# Nanobody replacements against an Hpt domain protein

The target was an Hpt domain protein from Candidatus Accumulibacter.

Target sequence: MDSIDSDADATPTFDPSIVQSLPMVADGSNPEFADRVLDMFTRNATTLLAAIDSAMQQGDAKALQRSAHTLKSSSATVGAMALSEKARDLEMRLRAGELPGTDWPQALRGAYDDFASALTRHRAAAEVAKAT

Starting nanobody, numbered sequentially: QVQLVESGGGLVQAGGTLKLSCAASGSTDNIALMAWYRQAPGKQRELVASIFGGELTYYADSVKGRFTISKDNAENTLYLRMNSLKPEDTAVYYCKAIVLSPGGPYDYWGQGTQVTVSS

The two are predicted to dock like this:
């Protein structure tokens, strides 16, 4: 039934309005601060994804829960909302005592890759606009 | 919810130094940005300095080089060290926390602390 499972209201992969609403970006006094925030996030996120992989391999549920919590929060603050939702889902299941399935590292990396691709397209569009 | 309490304001002569503190309590896990704003008499509230993720700092041009923002993540306390104070820095200084979440950004403000710089 096509009308039942619409993704029309799906959580966005990258919402650039989040970092554009930062005060120094929004008022025009430091528009480049948004890119500094996004660069910090991409570095921190790849470290967290590696920590999640390691925690899964070691069966360390507490490390996994901490890393999922951090990824949820940091993703939301930069507008990586789909990734944040995936990390939240993992954190909630771990808090309920569920053991993660083998698909969780793949799901998180997929959501991160989608975000990274969206960010790259966003930056490329901004560079083209600036050159014209 | 987040509660913010500022302290450290007062009267100081031009060229002097003050250190403001802002203690954050409550649901502090999702604070993305903390900032100092100020409002001088008859003026609009303006951004002075901010810190994102406890690391990335921003300063308004009028205070760059004179003010230093920092945050103690263990204590959830934001600081503003103000050096080389000028009469133009006279204002009520407010602490702000921004929580970014799917329901939209939420702003939390302290009640402010008065800084008066005499000539």
């Amino acid at each position: 039934m096509d009308s039942i499972d619409s993704d029309a209201d799906a959580t966005p992969t990258f919402d650039p309005s989040i970092v554009q609403s930062l005060p120094m970006v929004a008022d025009g006094s430091n528009p480049e601060f948004a890119d500094r925030v996004l660069d910090m996030f991409t570095r921190n996120a790849t470290t967290l994804l590696a920590a999640i992989d390691s925690a899964m391999q070691q069966g360390d549920a507490k490390a996994l829960q901490r890393s999922a919590h951090t990824l949820k929060s940091s993703s939301a603050t930069v507008g990586a909302m789909a990734l944040s939702e995936k990390a939240r889902d993992l954190e909630m299941r771990l808090r309920a005592g569920e053991l993660p399935g083998t698909d969780w590292p793949q799901a998180l990396r997929g959501a991160y890759d989608d975000f990274a691709s969206a960010l790259t397209r966003h930056r490329a569009a901004a560079e083209v606009a600036k050159a014209t | 919810q987040v509660q913010l309490v500022e302290s450290g304001g007062g009267l100081v002569q031009a060229g002097g130094t003050l250190k403001l503190s802002c203690a954050a309590s409550g649901s502090t896990d999702n604070i993305a940005l903390m900032a100092w704003y100020r409002q001088a008499p008859g003026k609009q509230r303006e951004l002075v300095a901010s810190i994102f993720g406890g690391e990335l700092t921003y300063y308004a041009d009028s205070v760059k080089g004179r003010f230093t923002i920092s945050k103690d993540n263990a204590e959830n306390t934001l600081y503003l060290r103000m050096n080389s104070l000028k009469p133009e820095d006279t204002a009520v200084y407010y602490c702000k926390a921004i929580v970014l979440s799917p329901g939209g950004p939420y702003d939390y403000w302290g009640q402010g602390t008065q800084v008066t710089v005499s000539s």

All structures and outcomes below were predicted by a structural model and, though plausible, were never checked by experiment.

## Leu56Val + Thr57Ile

Leu56Val + Thr57Ile, both in CDR2, made the nanobody more likely to bind, by the model. The shorter Val56 kept leucine's contacts with target Phe33, Arg36, Val37 and Met40. Thr57 had only grazed the target, whereas Ile57 hydrogen-bonded through its backbone to target Arg36. Binder Leu33 also reached target Phe33, suggesting that the interface had settled more snugly. This mutant became the reference, the design on which the next replacements were made.

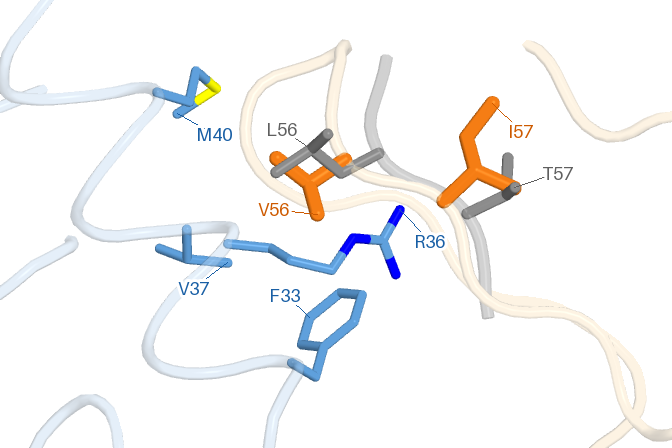
Leu56Val + Thr57Ile, with old side chains gray, new ones orange, and target Phe33, Arg36, Val37 and Met40 blue. These views use one predicted model apiece and draw its polar contacts as dashes; the text goes by what most predictions agree on, which may be fewer bonds.

## Ala32Tyr + Tyr58Trp

The model judged Ala32Tyr + Tyr58Trp much less likely to bind than the reference. Ala32 in CDR1 had touched target Thr77, and Tyr58 in CDR2 had rested against target Met24, Asn30 and Phe33. Both replacements added bulk, but the mutant could not be placed reliably, so no contacts explained the result.

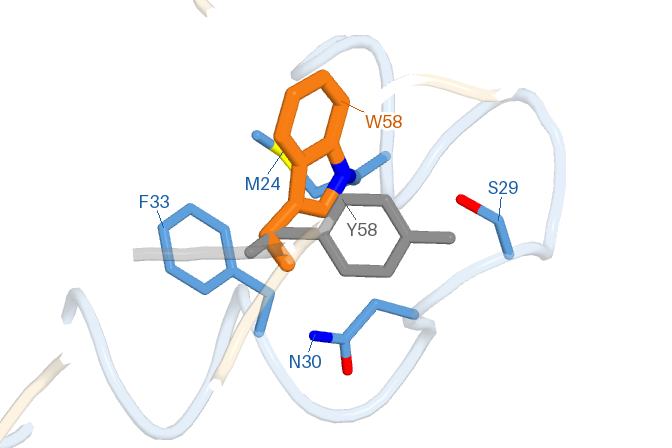
Tyr58Trp beside target Met24, Ser29, Asn30 and Phe33.

## Asp29Pro + Leu100Arg

With Asp29Pro + Leu100Arg, predicted binding became far less likely. Asp29 in CDR1 had brushed target His69, while Leu100 in CDR3 had lain against target Ile18 and Thr77. No dependable complex emerged. Proline may have strained CDR1, or arginine's charge may have suited leucine's partly nonpolar site poorly.

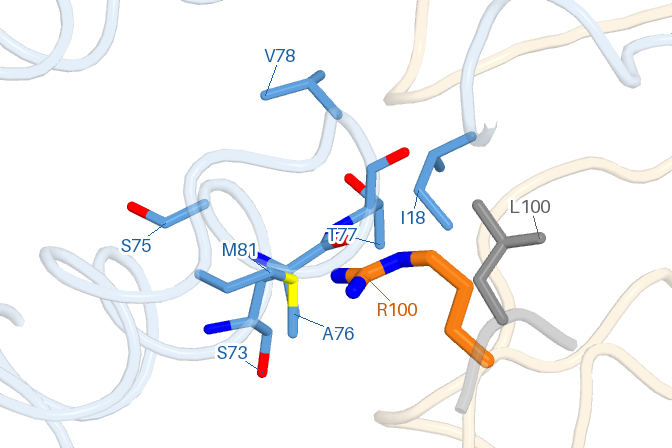
Leu100Arg overlaid on the reference pose, near target Ile18, Ala76 and Thr77.

## Ala32Val + Lys96Tyr

Ala32Val + Lys96Tyr was much less likely to bind, according to the model. It put a branched side chain where alanine had met target Thr77, and removed a CDR3 charge that had only skirted target Pro23. The mutant's position was uncertain, and neither replacement could be singled out.

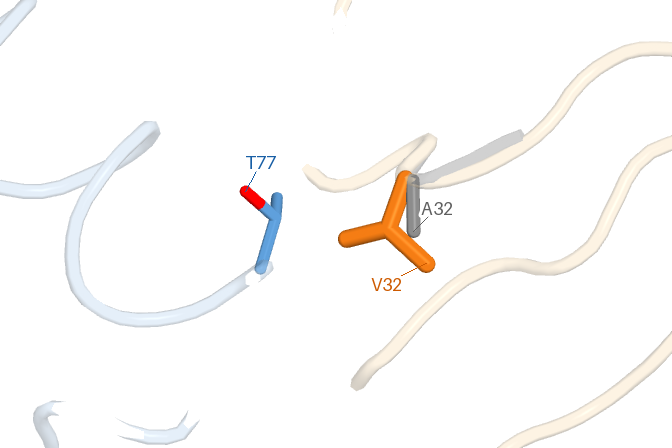
Ala32Val overlaid on the reference pose, beside target Thr77.

## Tyr58Trp + Leu100Val

Tyr58Trp + Leu100Val made binding far more likely in the model. Trp58 met the same target residues as tyrosine, Met24, Asn30 and Phe33, and its larger ring may have covered them more fully. Val100 kept target Ile18 and Thr77 and added Ala76, a small nonpolar partner suited to its methyl groups. Their separate contributions were unknown, and both passed into the new reference alongside Val56 and Ile57.

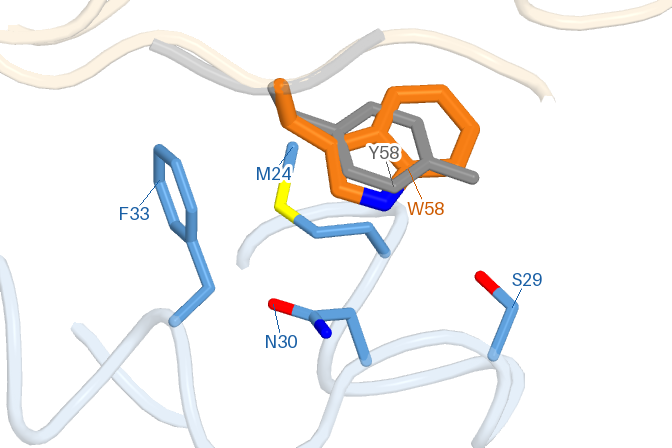
Tyr58Trp with target Met24, Ser29, Asn30 and Phe33.

## Val56Leu + Ser101Arg

By the model, Val56Leu + Ser101Arg was less likely to bind. Binder position 101 made no lasting target contact with either side chain, and Leu56 touched the same residues as valine. However, binder Leu33 lost target Phe33, and Ile57 lost its backbone bond to target Arg36. Those contacts had first appeared along with Val56, suggesting that its compact side chain let other binder residues approach the target.

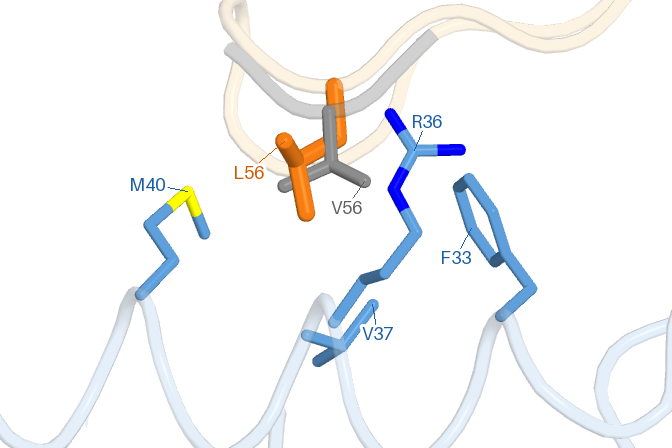
Val56Leu among target Phe33, Arg36, Val37 and Met40.

## Glu55Val + Val56Leu

Glu55Val + Val56Leu left the nanobody far less likely to bind, as modelled. In the reference, Glu55 in CDR2 touched target Met40, formed a salt bridge with target Arg43 and hydrogen-bonded to target Asn44. Nonpolar valine kept only the methionine contact. Binder Leu33 also lost target Pro23 and Phe33, and Ile57's backbone bond disappeared again. The missing polar contacts plausibly added to a cost from Leu56.

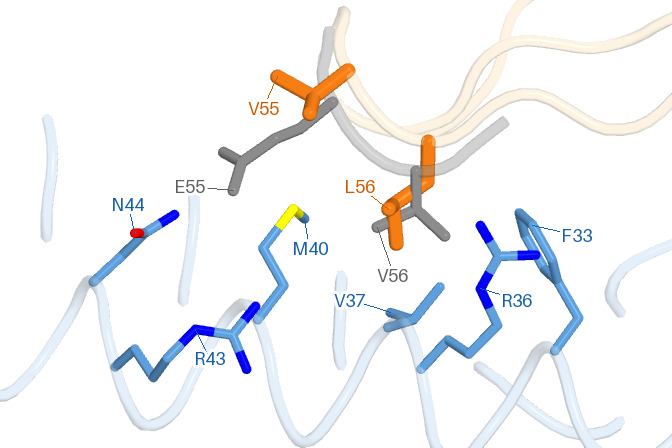
Glu55Val + Val56Leu near target Phe33, Arg36, Met40, Arg43 and Asn44.

## Asp29Arg + Val56Leu

For Asp29Arg + Val56Leu, the model found binding much less likely. Arginine reversed the charge of a residue lying loosely by target His69 and Ser73, while leucine lengthened the side chain against the target helix carrying Val37 and Met40. Without a trustworthy pose, the effect of the charge could not be separated from that of Leu56.

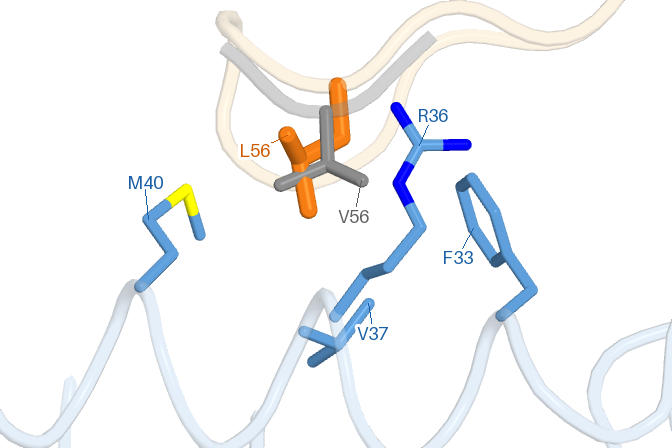
Val56Leu facing target Phe33, Arg36, Val37 and Met40.

## Phe52Ile + Ile57Glu + Trp58Tyr

The mutant Phe52Ile + Ile57Glu + Trp58Tyr was predicted to be far less likely to bind. Phe52 in CDR2 had nestled among target Leu22, Phe33, Val37, Met40, Thr77 and Val78, a largely hydrophobic site. Shrinking both it and Trp58 may have left that region poorly covered. Glutamate could in principle have kept Ile57's backbone bond, but the structure was too uncertain to tell.

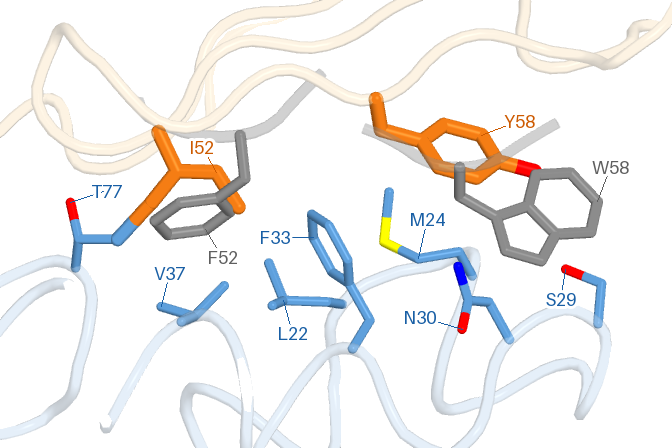
Phe52Ile + Trp58Tyr with target Leu22, Met24, Asn30, Phe33, Val37 and Thr77.

## Asp29Trp + Ala32Val + Glu55Asp

Modelled binding was much less likely after Asp29Trp + Ala32Val + Glu55Asp. The CDR1 replacements added bulk near target His69, Ser73 and Thr77. Asp55 kept glutamate's charge but, being shorter, may have fallen short of target Arg43 and Asn44. No reliable complex was available to check this.

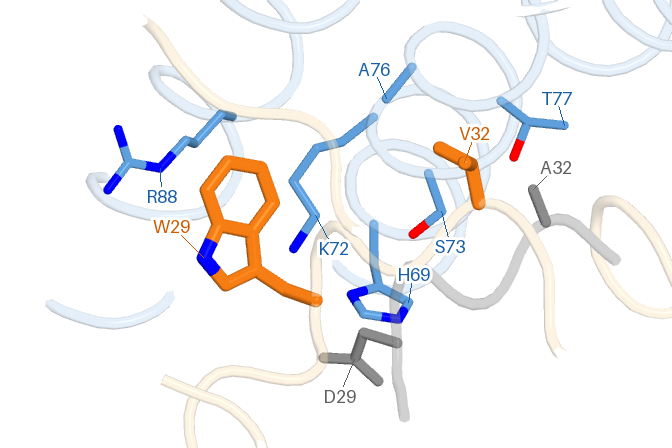
Asp29Trp + Ala32Val near target His69, Lys72, Ser73 and Thr77.

## Phe52Asp + Ile98Glu

Phe52Asp + Ile98Glu came out far less likely to bind in the model. Carboxylates replaced both the ring in the hydrophobic site and the CDR3 isoleucine against target Pro23, and no clear binding arrangement remained. Burying an unpaired charge is costly, which made Asp52 a plausible, though unproven, cause.

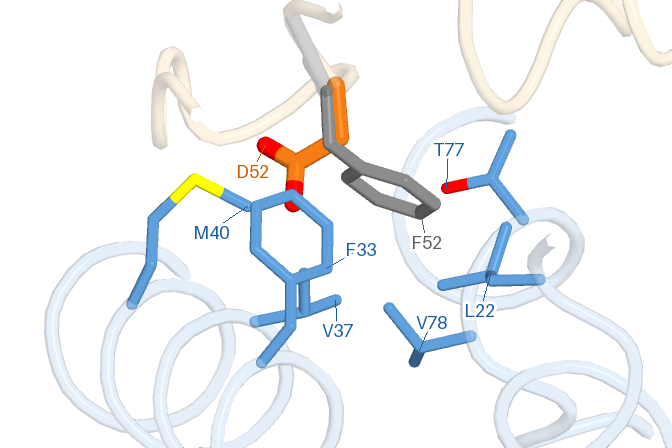
Phe52Asp overlaid on the reference pose, among target Leu22, Phe33, Val37, Met40, Thr77 and Val78.

## Phe52Tyr + Val56Leu

The model rated Phe52Tyr + Val56Leu much less likely to bind. Tyr52 kept most of phenylalanine's partners and hydrogen-bonded to the backbone and side chain of target Thr77, but lost target Val78. Binder Leu33 lost target Pro23 and Phe33, and Ile57 its backbone bond. The new bonds evidently did not compensate, although Leu56 had accompanied similar losses before, so tyrosine's own effect stayed unclear.

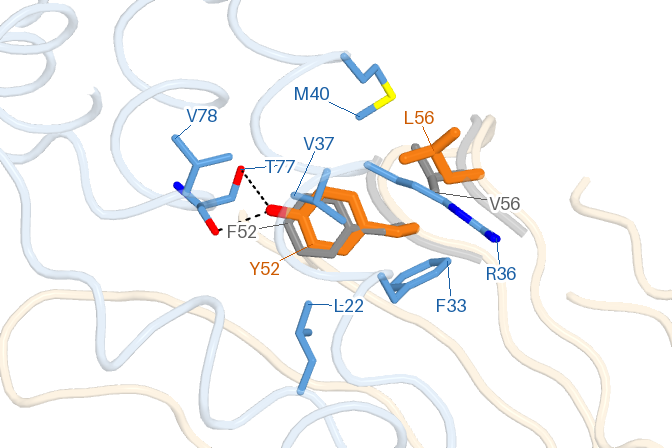
Phe52Tyr + Val56Leu with target Leu22, Phe33, Arg36, Met40, Thr77 and Val78.

## Glu55Ser + Val56Leu + Trp58Asp

Glu55Ser + Val56Leu + Trp58Asp made predicted binding far less likely. Serine could not form Glu55's salt bridge to target Arg43, and aspartate offered no ring to cover target Met24 and Phe33. Either loss, or Leu56, could have mattered, as the model settled on no convincing pose.

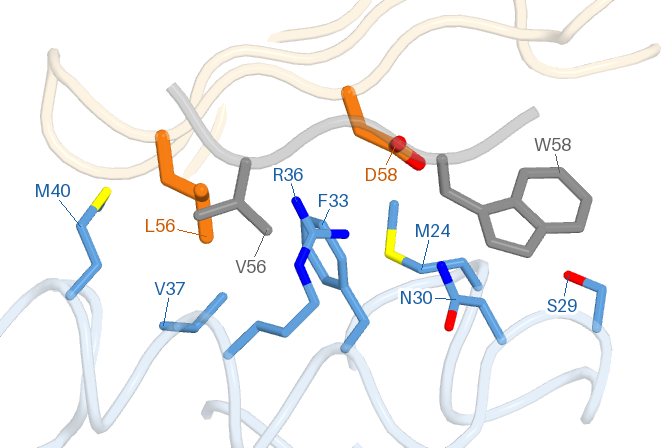
Val56Leu + Trp58Asp beside target Met24, Asn30, Phe33, Arg36 and Met40.

## Val56Arg + Trp58Tyr

With Val56Arg + Trp58Tyr, the nanobody was much less likely to bind, by the model. A long, positive side chain replaced the valine next to target Arg36, while the ring against target Met24 and Phe33 shrank. Crowding and charge repulsion were reasonable suspects, but the mutant's placement was unresolved.

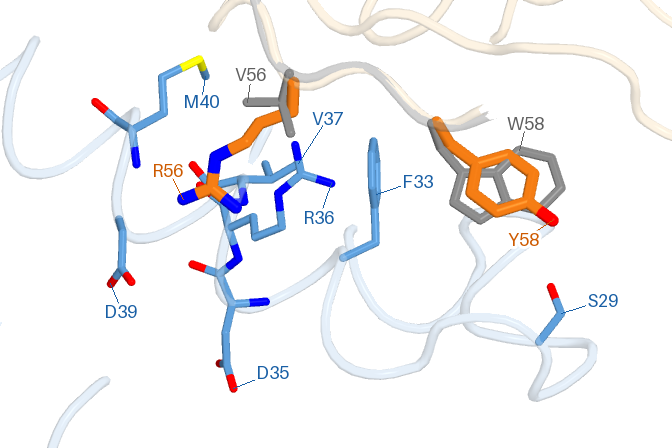
Val56Arg + Trp58Tyr overlaid on the reference pose, near target Ser29, Phe33, Arg36 and Met40.

## Ala32Tyr + Gly53Glu + Ile98Arg

Ala32Tyr + Gly53Glu + Ile98Arg was more likely to bind, the model indicated. Tyr32 kept alanine's contact with target Thr77. Gly53 in CDR2 had lacked a stable partner, whereas Glu53 lay against target Met40 and hydrogen-bonded to target Thr77. Arg98 traded isoleucine's contact with target Pro23 for hydrogen bonds to the backbone and side chain of target Ser21.

These longer polar side chains may have outweighed the contacts that binder Leu33, Phe52 and Val100 lost with target Phe33, Val78 and Ile18, respectively. Tyr32 and Trp58, earlier unfavorable as a pair, now coexisted, so their effect apparently depended on the surrounding sequence. All three replacements entered the reference.

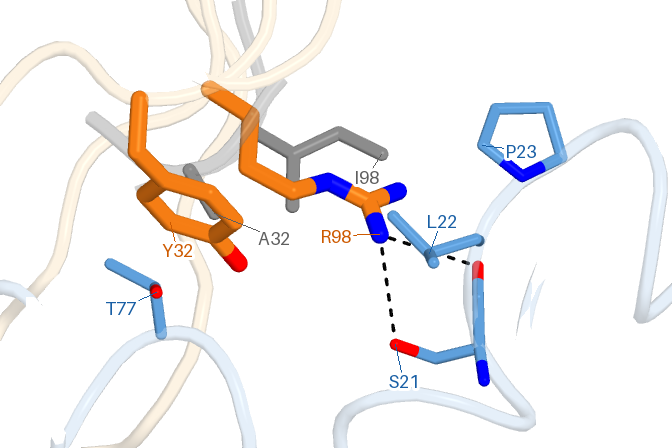
Ala32Tyr + Ile98Arg with target Ser21, Leu22, Pro23 and Thr77.

## Ser50Pro + Ile57Thr + Arg98Lys

After Ser50Pro + Ile57Thr + Arg98Lys, computed binding was far less likely. Ser50 had scarcely reached target Met24, but proline may have distorted the start of CDR2. Threonine replaced the residue whose backbone bonded to target Arg36, and lysine lacked the guanidinium group suited to bonding with target Ser21. No credible pose distinguished these possibilities.

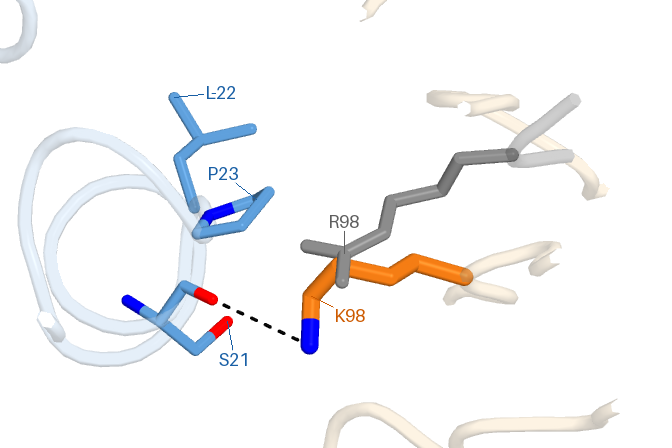
Arg98Lys beside target Ser21, Leu22 and Pro23.

## The final design and what the target favored

The best design carried Ala32Tyr + Gly53Glu + Leu56Val + Thr57Ile + Tyr58Trp + Ile98Arg + Leu100Val. By the model, it was far more likely to bind than the starting nanobody, and its interface was predicted with confidence.

Final sequence: QVQLVESGGGLVQAGGTLKLSCAASGSTDNIYLMAWYRQAPGKQRELVASIFEGEVIWYADSVKGRFTISKDNAENTLYLRMNSLKPEDTAVYYCKARVVSPGGPYDYWGQGTQVTVSS

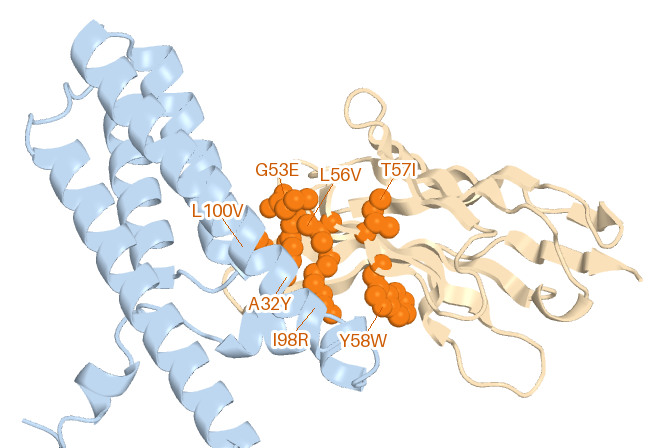
The final complex, with the target pale blue, the binder pale orange and side chains that differ from the start as orange spheres.

The predictions favored a hydrophobic core built on CDR2: Phe52 among target Leu22, Phe33, Val37, Met40 and Thr77, a compact Val56 against the helix, and a broad Trp58 over target Met24, Asn30 and Phe33. Binder Leu33 and Leu47 covered the target's Leu22 to Met24 stretch, and a small nonpolar Val100 met target Ala76.

Around that core, they favored hydrogen bonds from Glu53 to target Thr77, Arg98 to target Ser21, Asp29 to target His69 and the Ile57 backbone to target Arg36. Glu55 was retained, although it finally touched only target Met40.

The predictions argued against larger residues at binder position 56, smaller or charged ones at 52 and 58, and proline at 29 or 50. Because every mutant combined replacements, these preferences remained inferences, with valine over leucine at position 56 the most consistently supported.